Mutating a nanobody against a Colletotrichum ABM domain-containing protein

The target was an ABM domain-containing protein from Colletotrichum: MATVFQVTVHVHPRDVSRFLEASEPTIEKMKRESELMYFEMYQMHDSPGTIIWIEKWSEPVDWILKHQMTKDYYNDYFDATEPFYIKPRELKILSPLGPRYAYQKS

The starting nanobody, numbered sequentially rather than by an antibody scheme, was: EVQLVESGGGLVQAGGSLRLSCAASGSISNALFVGWYRQAPGKQRVVVASILLRIYPRYSNSVKGRFTISRDNAKNTVYLQMNSLKPEDTAVYYCWLQDEDTNYYWGQGTQVTVSS

Folding the sequences together gives this model.
């Protein structure tokens, strides 16, 4: 039922702070969505211009594509962030394997 | 191992139309993204249009309402219909695909020149 998106973007290392700043309005809107269960962004250890994030949604992929990804604020995101991309973003769609293979310390 | 070959570029007057085609050497049915980028002289390659997960087209603001991306999985072909062309649309247009294993493939490009 739950769906995980792993997104990778590639920006010039000097643009990382500006890319993150440009992303903030959309991140704040996503955090208001009741279906978003988890979100975290990472910088790749040995490639500072490579930014990866995890979005966990309580809904299946078809719902996300039809109802979530059609929201107008994603257009604002792409307008603000795509000028920084040095190559196309990458998307991996993952399924949680269940609580046996999950752990988060409280 | 997917090869992409663009065609349909050329010289056209402003206000005119062109249709670009991108023939893939293999099946595109399971591609995560298919799309078009363009590169104007002296500028970096930027997105024009894409189809996410076979269904959801997205367009850059500069082309929205004028360009239409589509795909024909039976022909393993991606199209870009370009209407109301402007001199600012002059660029080399590249077809691009990300397969289900997240590998990238680019075509060699096709030149579009829009005269005023």
């Amino acid at each position: 039922m739950a769906t995980v998106f792993q997104v990778t973007v590639h920006v010039h290392p000097r643009d990382v702070s500006r890319f993150l700043e440009a992303s903030e309005p959309t991140i704040e809107k996503m955090k208001r969505e009741s279906e978003l269960m988890y979100f975290e962004m990472y910088q790749m250890h040995d490639s500072p211009g490579t930014i990866i994030w995890i979005e966990k949604w309580s809904e299946p992929v078809d719902w996300i594509l039809k109802h979530q990804m059609t929201k107008d604020y994603y257009n604002d995101y792409f307008d603000a962030t795509e000028p920084f991309y040095i190559k196309p973003r990458e998307l991996k769609i993952l399924s949680p394997l269940g609580p046996r293979y999950a752990y988060q310390k409280s | 191992e997917v090869q992409l070959v663009e065609s349909g570029g050329g010289l056209v007057q402003a206000g005119g139309s062109l249709r670009l085609s991108c023939a893939a050497s293999g099946s595109i049915s399971n591609a995560l993204f298919v799309g078009w980028y363009r590169q104007a002289p002296g500028k970096q390659r930027v997105v024009v249009a894409s189809i996410l997960l076979r269904i959801y087209p997205r367009y850059s603001n500069s082309v929205k309402g004028r360009f239409t991306i589509s795909r024909d999985n039976a022909k393993n072909t991606v199209y870009l219909q370009m209407n109301s062309l402007k001199p600012e649309d002059t660029a080399v247009y590249y077809c691009w695909l990300q397969d289900e294993d997240t590998n990238y493939y680019w075509g060699q490009g096709t030149q579009v020149t829009v005269s005023s």

Every structure and binding outcome here was predicted by computer, with a model scoring the interface, and none was measured.

1. We begin with the starting nanobody as the reference and the mutation Arg58 to Asn, in CDR2. The arginine lay against Tyr74 and Phe78 on a target helix and hydrogen-bonded to the target's Asn75. This mutation was predicted to be deleterious, and the reference stood. The candidate could not be placed on the target with confidence, so any explanation is tentative. A short polar side chain may simply have offered those aromatic rings too little nonpolar surface.

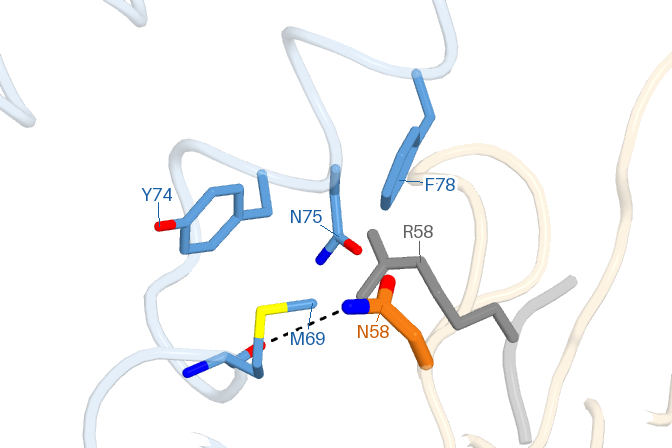
Arg58 to Asn near the target's Tyr74, Asn75 and Phe78, with the old side chain in gray, the new one in orange and target residues in blue. In every panel, a dashed line is a polar contact in that particular model; only those that persist from model to model count as bonds in the text.

2. Also in CDR2, Tyr56 was changed to His. The tyrosine touched the target's Leu65, Lys66 and Thr70 and made a hydrogen bond to the backbone of Lys66. By the score, the candidate was level with the reference, and it was not kept. The smaller ring retained only the contact with Thr70, while the binder's Lys64 gained a salt bridge to the target's Asp79. Either that bridge compensated, or the tyrosine's contacts had been worth little.

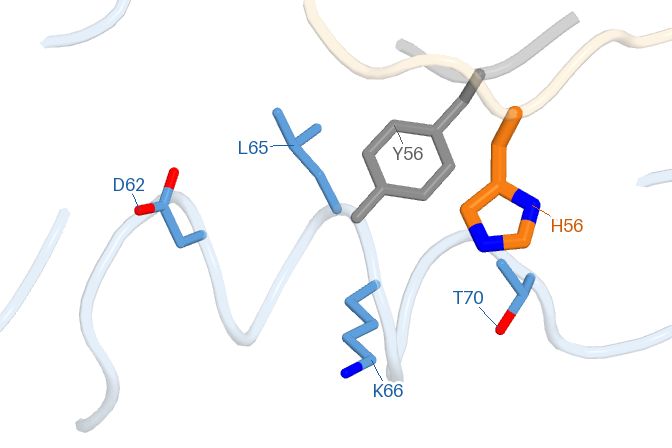
Tyr56 to His, shown with the target's Asp62, Leu65, Lys66 and Thr70.

3. The next candidate took Tyr56 to Ile, putting a branched hydrocarbon where the ring had met the target's Leu65, Lys66 and Thr70. The mutation was predicted to be neutral, leaving the reference unchanged. Its binding geometry was uncertain, so no new contacts could be trusted. With that reservation, it suggested that position 56 needed neither an aromatic ring nor a hydroxyl.

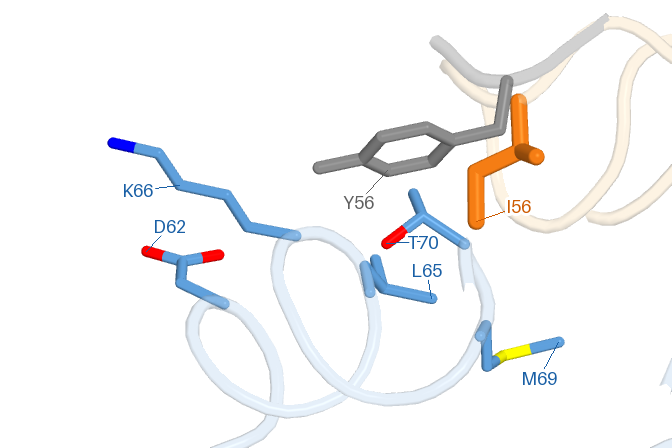
Tyr56 to Ile, with the variant laid onto the earlier design's pose beside the target's Leu65, Lys66, Met69 and Thr70.

4. Back in the patch formed by the target's Tyr74, Asn75 and Phe78, the binder's Arg58 was mutated to Ile. The calculation had no real preference, and arginine stayed. Isoleucine rested on Phe78 without the hydrogen bond to Asn75, and the binder's Tyr56 slipped off the target's Leu65 and Lys66. Compare this with asparagine, which is similar in size but polar. Covering Phe78 with hydrocarbon seemed to matter more than the charge or the hydrogen bond.

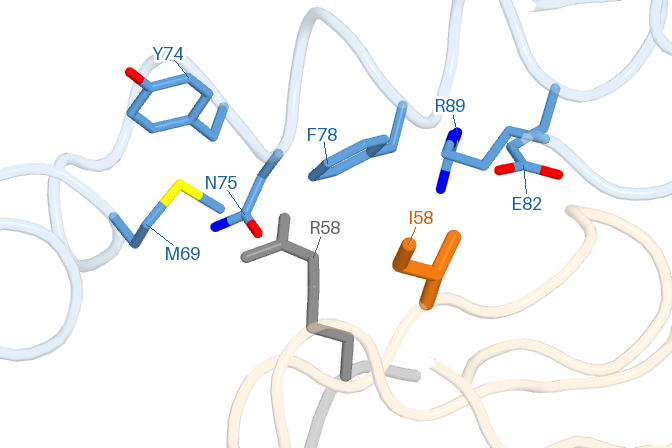
Arg58 to Ile, with target residues including Tyr74, Asn75, Phe78 and Glu82.

5. Arg58 to Leu then set a differently branched side chain where arginine had reached the target's Tyr74, Asn75 and Phe78. This candidate was neither superior nor inferior by the score, so the reference held. Leucine also lay on Phe78, but the nanobody shifted. Its Leu52 moved from the target's Leu65 to Phe78, and its Leu53 left Ile93. Its Tyr56 gave up Leu65 and bonded to the Met69 backbone, while its Lys64 paired with Asp79. The gains and losses apparently balanced, with Phe78 still covered.

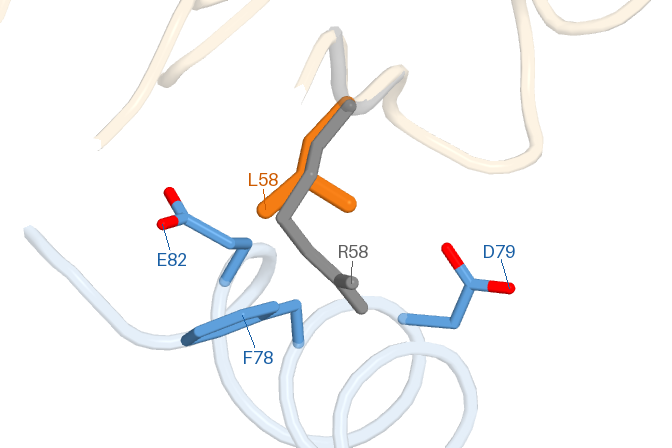
Arg58 to Leu, with the old binder laid onto the new pose by the target's Phe78, Asp79 and Glu82.

6. In CDR3, Tyr104 was mutated to Asn. The tyrosine had leaned on Glu90, in a strand of the target. The calculation strongly favored this candidate, and it became the reference. Asn104 sat against the target's Pro88 instead, and other binder residues found new partners: Gln98 hydrogen-bonded to the Arg89 backbone, Thr102 reached Glu90, and Leu32 in CDR1 met Leu91. The framework's Val47 lost touch with the target's Glu82. The likely reading is that the bulky ring had held CDR3 away from the strand, and a smaller residue let its neighbors settle in.

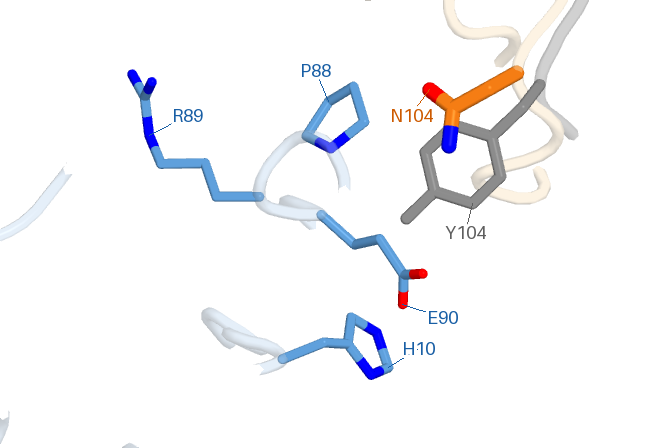
Tyr104 to Asn, shown with the target's His10, Pro88, Arg89 and Glu90.

7. With Asn104 in place, Thr102 in CDR3 was changed to Val. The threonine lay against the target's Glu90 and Lys92. The candidate proved inferior by the score and was dropped. Valine touched the same residues, so the contacts alone did not explain the difference. It has nearly the shape of threonine, with a methyl in place of the hydroxyl, which suggested that this spot between charged side chains preferred a polar group.

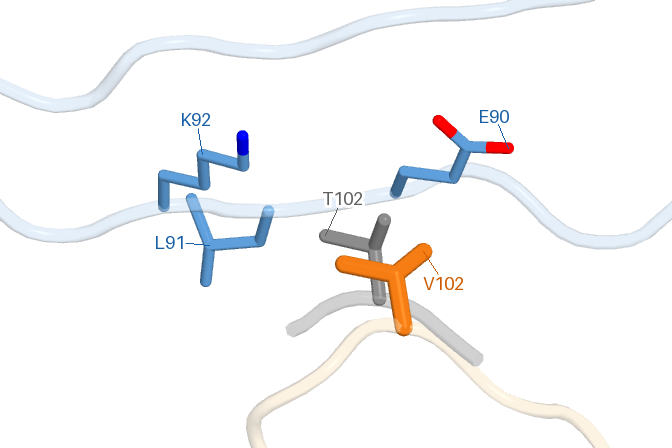
Thr102 to Val beside the target's Glu90, Leu91 and Lys92.

8. Next came Asn104 to Arg, at the CDR3 position that now touched the target's Pro88. It was predicted to be strongly deleterious, and asparagine remained. The model gave no reliable arrangement for this complex. One might have expected a salt bridge to the target's Glu90, but Arg89, with the same charge as the new side chain, is right beside it. Taken with the tyrosine result, the simplest inference was that large side chains fit poorly here.

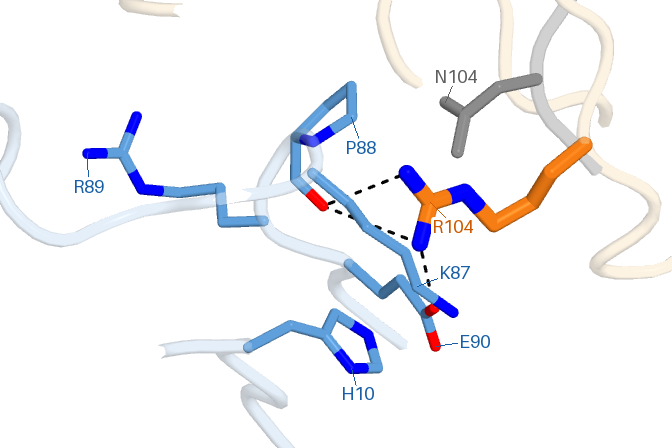
Asn104 to Arg, with target residues including Lys87, Pro88, Arg89 and Glu90.

9. Arg58 to Ser returned to CDR2, where the reference's arginine bonded to the target's Asn75 and lay on Phe78. The calculation disfavored the mutation, and it went no further. Serine made no lasting contact with the target. That fitted the earlier candidates at this position: arginine, isoleucine and leucine could all cover Phe78, whereas the short polar residues probably could not.

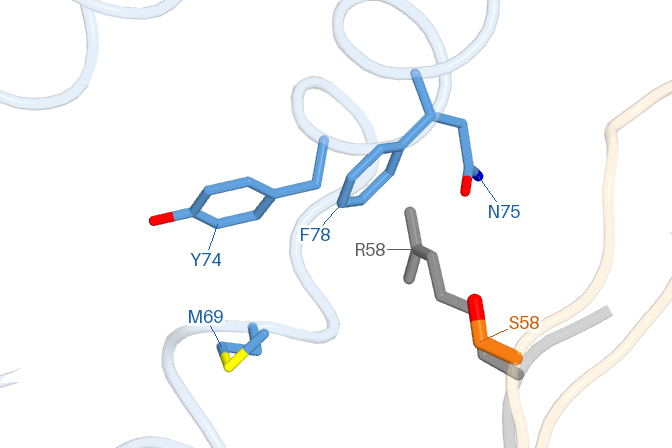
Arg58 to Ser, shown with the target's Met69, Tyr74, Asn75 and Phe78.

10. Thr102 to Asn altered the CDR3 residue resting on the target's Glu90 and Lys92. This mutation was predicted to be beneficial, and it joined Asn104 in a new reference. The asparagine stayed against Glu90 and formed hydrogen bonds to Lys92 and to the backbone of Leu91. The backbone of the binder's Glu100 also bonded to Lys92. An amide can both donate and accept hydrogen bonds, and it reaches a little farther than threonine's hydroxyl. That plausibly suited this polar stretch of strand, where valine had no such bonds to offer.

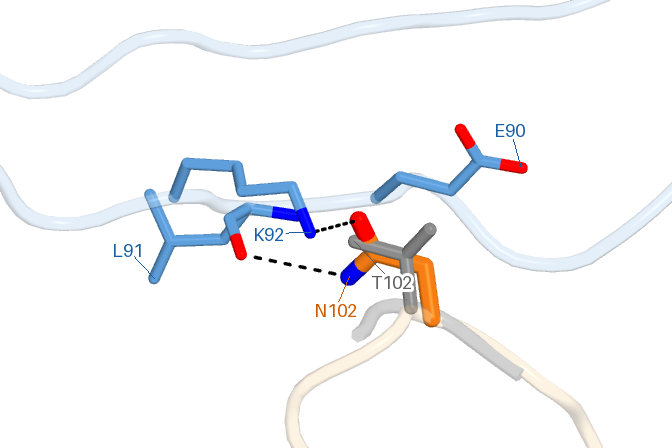
Thr102 to Asn next to the target's Glu90, Leu91 and Lys92.

11. The following candidate changed Tyr56 to Thr. In the current reference, the tyrosine hydrogen-bonded to the target's Asp62 and touched Leu65 and Lys66. The predicted effect was neutral, so tyrosine was retained. Threonine bonded to the Leu65 backbone and contacted Met69. The binder's Leu53 and Ile55 closed on Leu65, with Ile55 also reaching Lys66, although its Glu100 lost the bond to Lys92. Position 56 again looked tolerant, perhaps because its neighbors could cover the same helix.

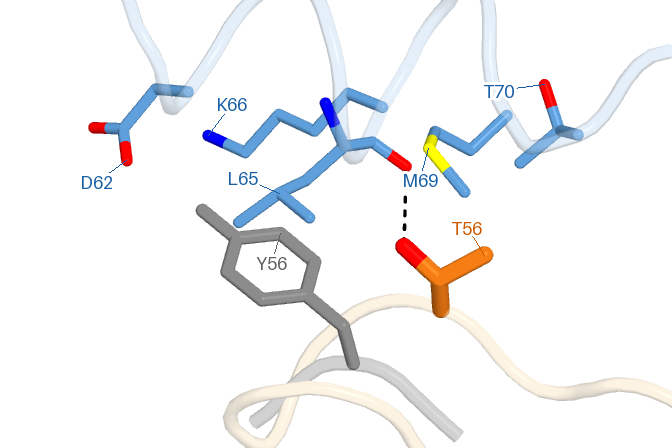
Tyr56 to Thr, with target residues including Asp62, Leu65, Lys66 and Met69.

12. In CDR1, Ser29 was mutated to Ala, at a position with no persistent contact with the target. The score put the candidate on a par with the reference, which stayed as it was. Alanine made no steady contact either. Removing a hydroxyl away from the interface presumably changed little that the target could feel.

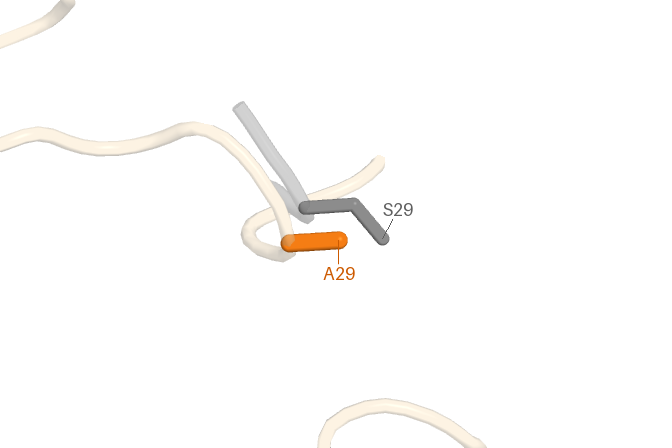
Ser29 to Ala, with no target residue close enough to be drawn.

13. Pro57 to Ile changed a CDR2 residue that likewise had no regular partner on the target. The candidate was superior by the score and took over as the reference. Ile57 itself stayed out of contact, but the binder's Leu52 gained the target's Met69, and its Leu53 and Ile55 gained Leu65. In exchange, the binder's Phe33 left Leu91, and the hydrogen bonds from Tyr56 to Asp62 and from Arg58 to the Met69 backbone disappeared. Proline restricts the backbone, so replacing it may have let the loop lay its nonpolar side chains more snugly on the target.

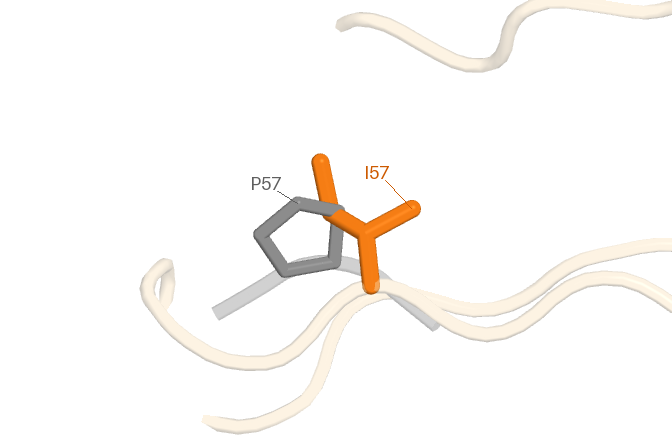
Pro57 to Ile, with no target residue near enough to appear.

14. In CDR3, Gln98 was changed to Lys. The glutamine hydrogen-bonded to the backbone of the target's Arg89. The calculation strongly disfavored this candidate, and it was set aside. Lysine only grazed Pro88, Arg89 and Glu90. The binder's Phe33 and Arg58 both drew away from Arg89, and its Glu100 no longer bonded to Lys92. Losing the amide's backbone bond while bringing a positive charge toward Arg89 probably loosened this whole region.

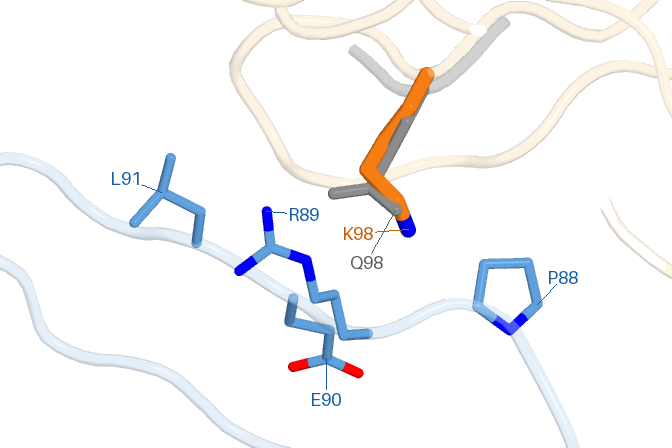
Gln98 to Lys, shown with the target's Pro88, Arg89, Glu90 and Leu91.

15. Leu32 to Phe enlarged the CDR1 side chain that sat on the target's Leu91. The mutation was predicted to be deleterious, and leucine was kept. Phenylalanine still touched Leu91. The binder's Arg58 gained a salt bridge to the target's Asp79 and moved away from the like-charged Arg89, while Glu100 lost its bond to Lys92. Those mixed changes did not clearly account for the result, though the larger ring may have nudged the binder off the strand.

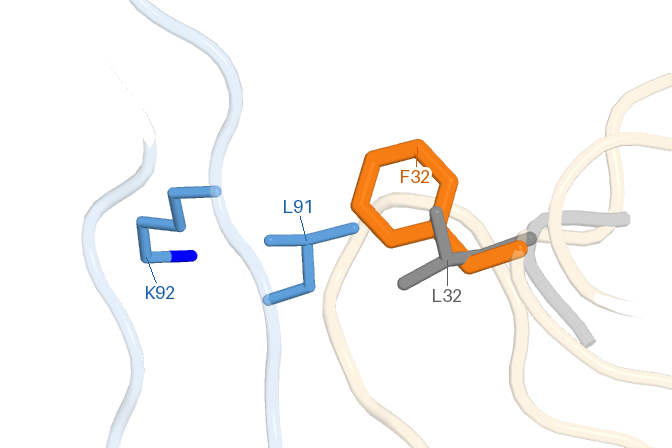
Leu32 to Phe beside the target's Leu91 and Lys92.

16. Asn102 to Arg replaced the CDR3 amide that touched the target's Glu90 and bonded to Lys92 and the Leu91 backbone. By the score, this candidate was far inferior, and the reference was unchanged. Arginine kept the Glu90 contact and the Leu91 bond, but lay against Lys92 without hydrogen-bonding to it. The binder's Glu100 also lost its bond to Lys92, and its Leu52 left Met69. A long, positively charged side chain next to a lysine was probably a poor substitute for a compact, neutral partner.

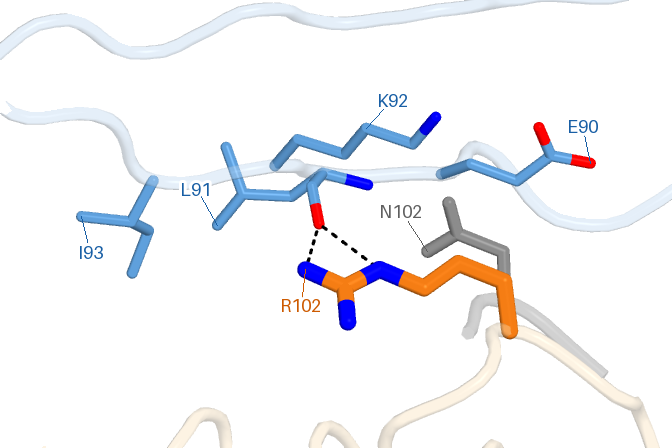
Asn102 to Arg, shown with the target's Glu90, Leu91, Lys92 and Ile93.

The best design overall was candidate 13, carrying Tyr104 to Asn, Thr102 to Asn and Pro57 to Ile. It was far superior to the starting nanobody by the score, and its interface was modelled with confidence.

Its sequence was: EVQLVESGGGLVQAGGSLRLSCAASGSISNALFVGWYRQAPGKQRVVVASILLRIYIRYSNSVKGRFTISRDNAKNTVYLQMNSLKPEDTAVYYCWLQDEDNNNYWGQGTQVTVSS

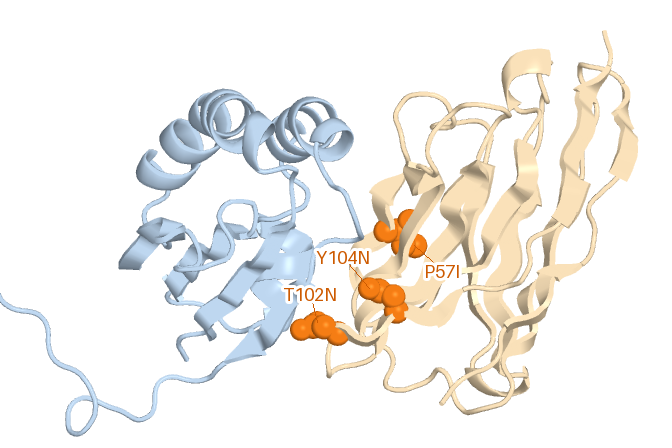
The whole final complex, with the target in pale blue, the binder in pale orange and the side chains that differ from the start as orange spheres.

So what did this target want from a binder? Along its Arg89 to Lys92 stretch, the predictions favored neutral amides able to make hydrogen bonds, with the binder's Gln98 at the Arg89 backbone and Asn102 at Leu91 and Lys92. They favored a compact residue at 104, apparently for the room it left, since Asn104 had no steady contact in the final model. At 32, leucine suited the target's Leu91 better than phenylalanine did. The binder's Tyr37, Trp96 and Trp106 gathered around Pro88, though they were never varied.

Around the target's Leu65 and Met69, the predictions favored nonpolar cover from the binder's Leu52, Leu53 and Ile55, helped by isoleucine in place of proline at 57. Position 56 was permissive. Position 58 appeared to need enough hydrocarbon to cover Phe78, and in the final model its arginine also paired with the target's Glu82. The choices to avoid, by these predictions, were short polar residues at 58, valine at 102, bulk at 32 or 104, and above all positive charges at 98, 102 or 104, close to the target's Arg89 and Lys92.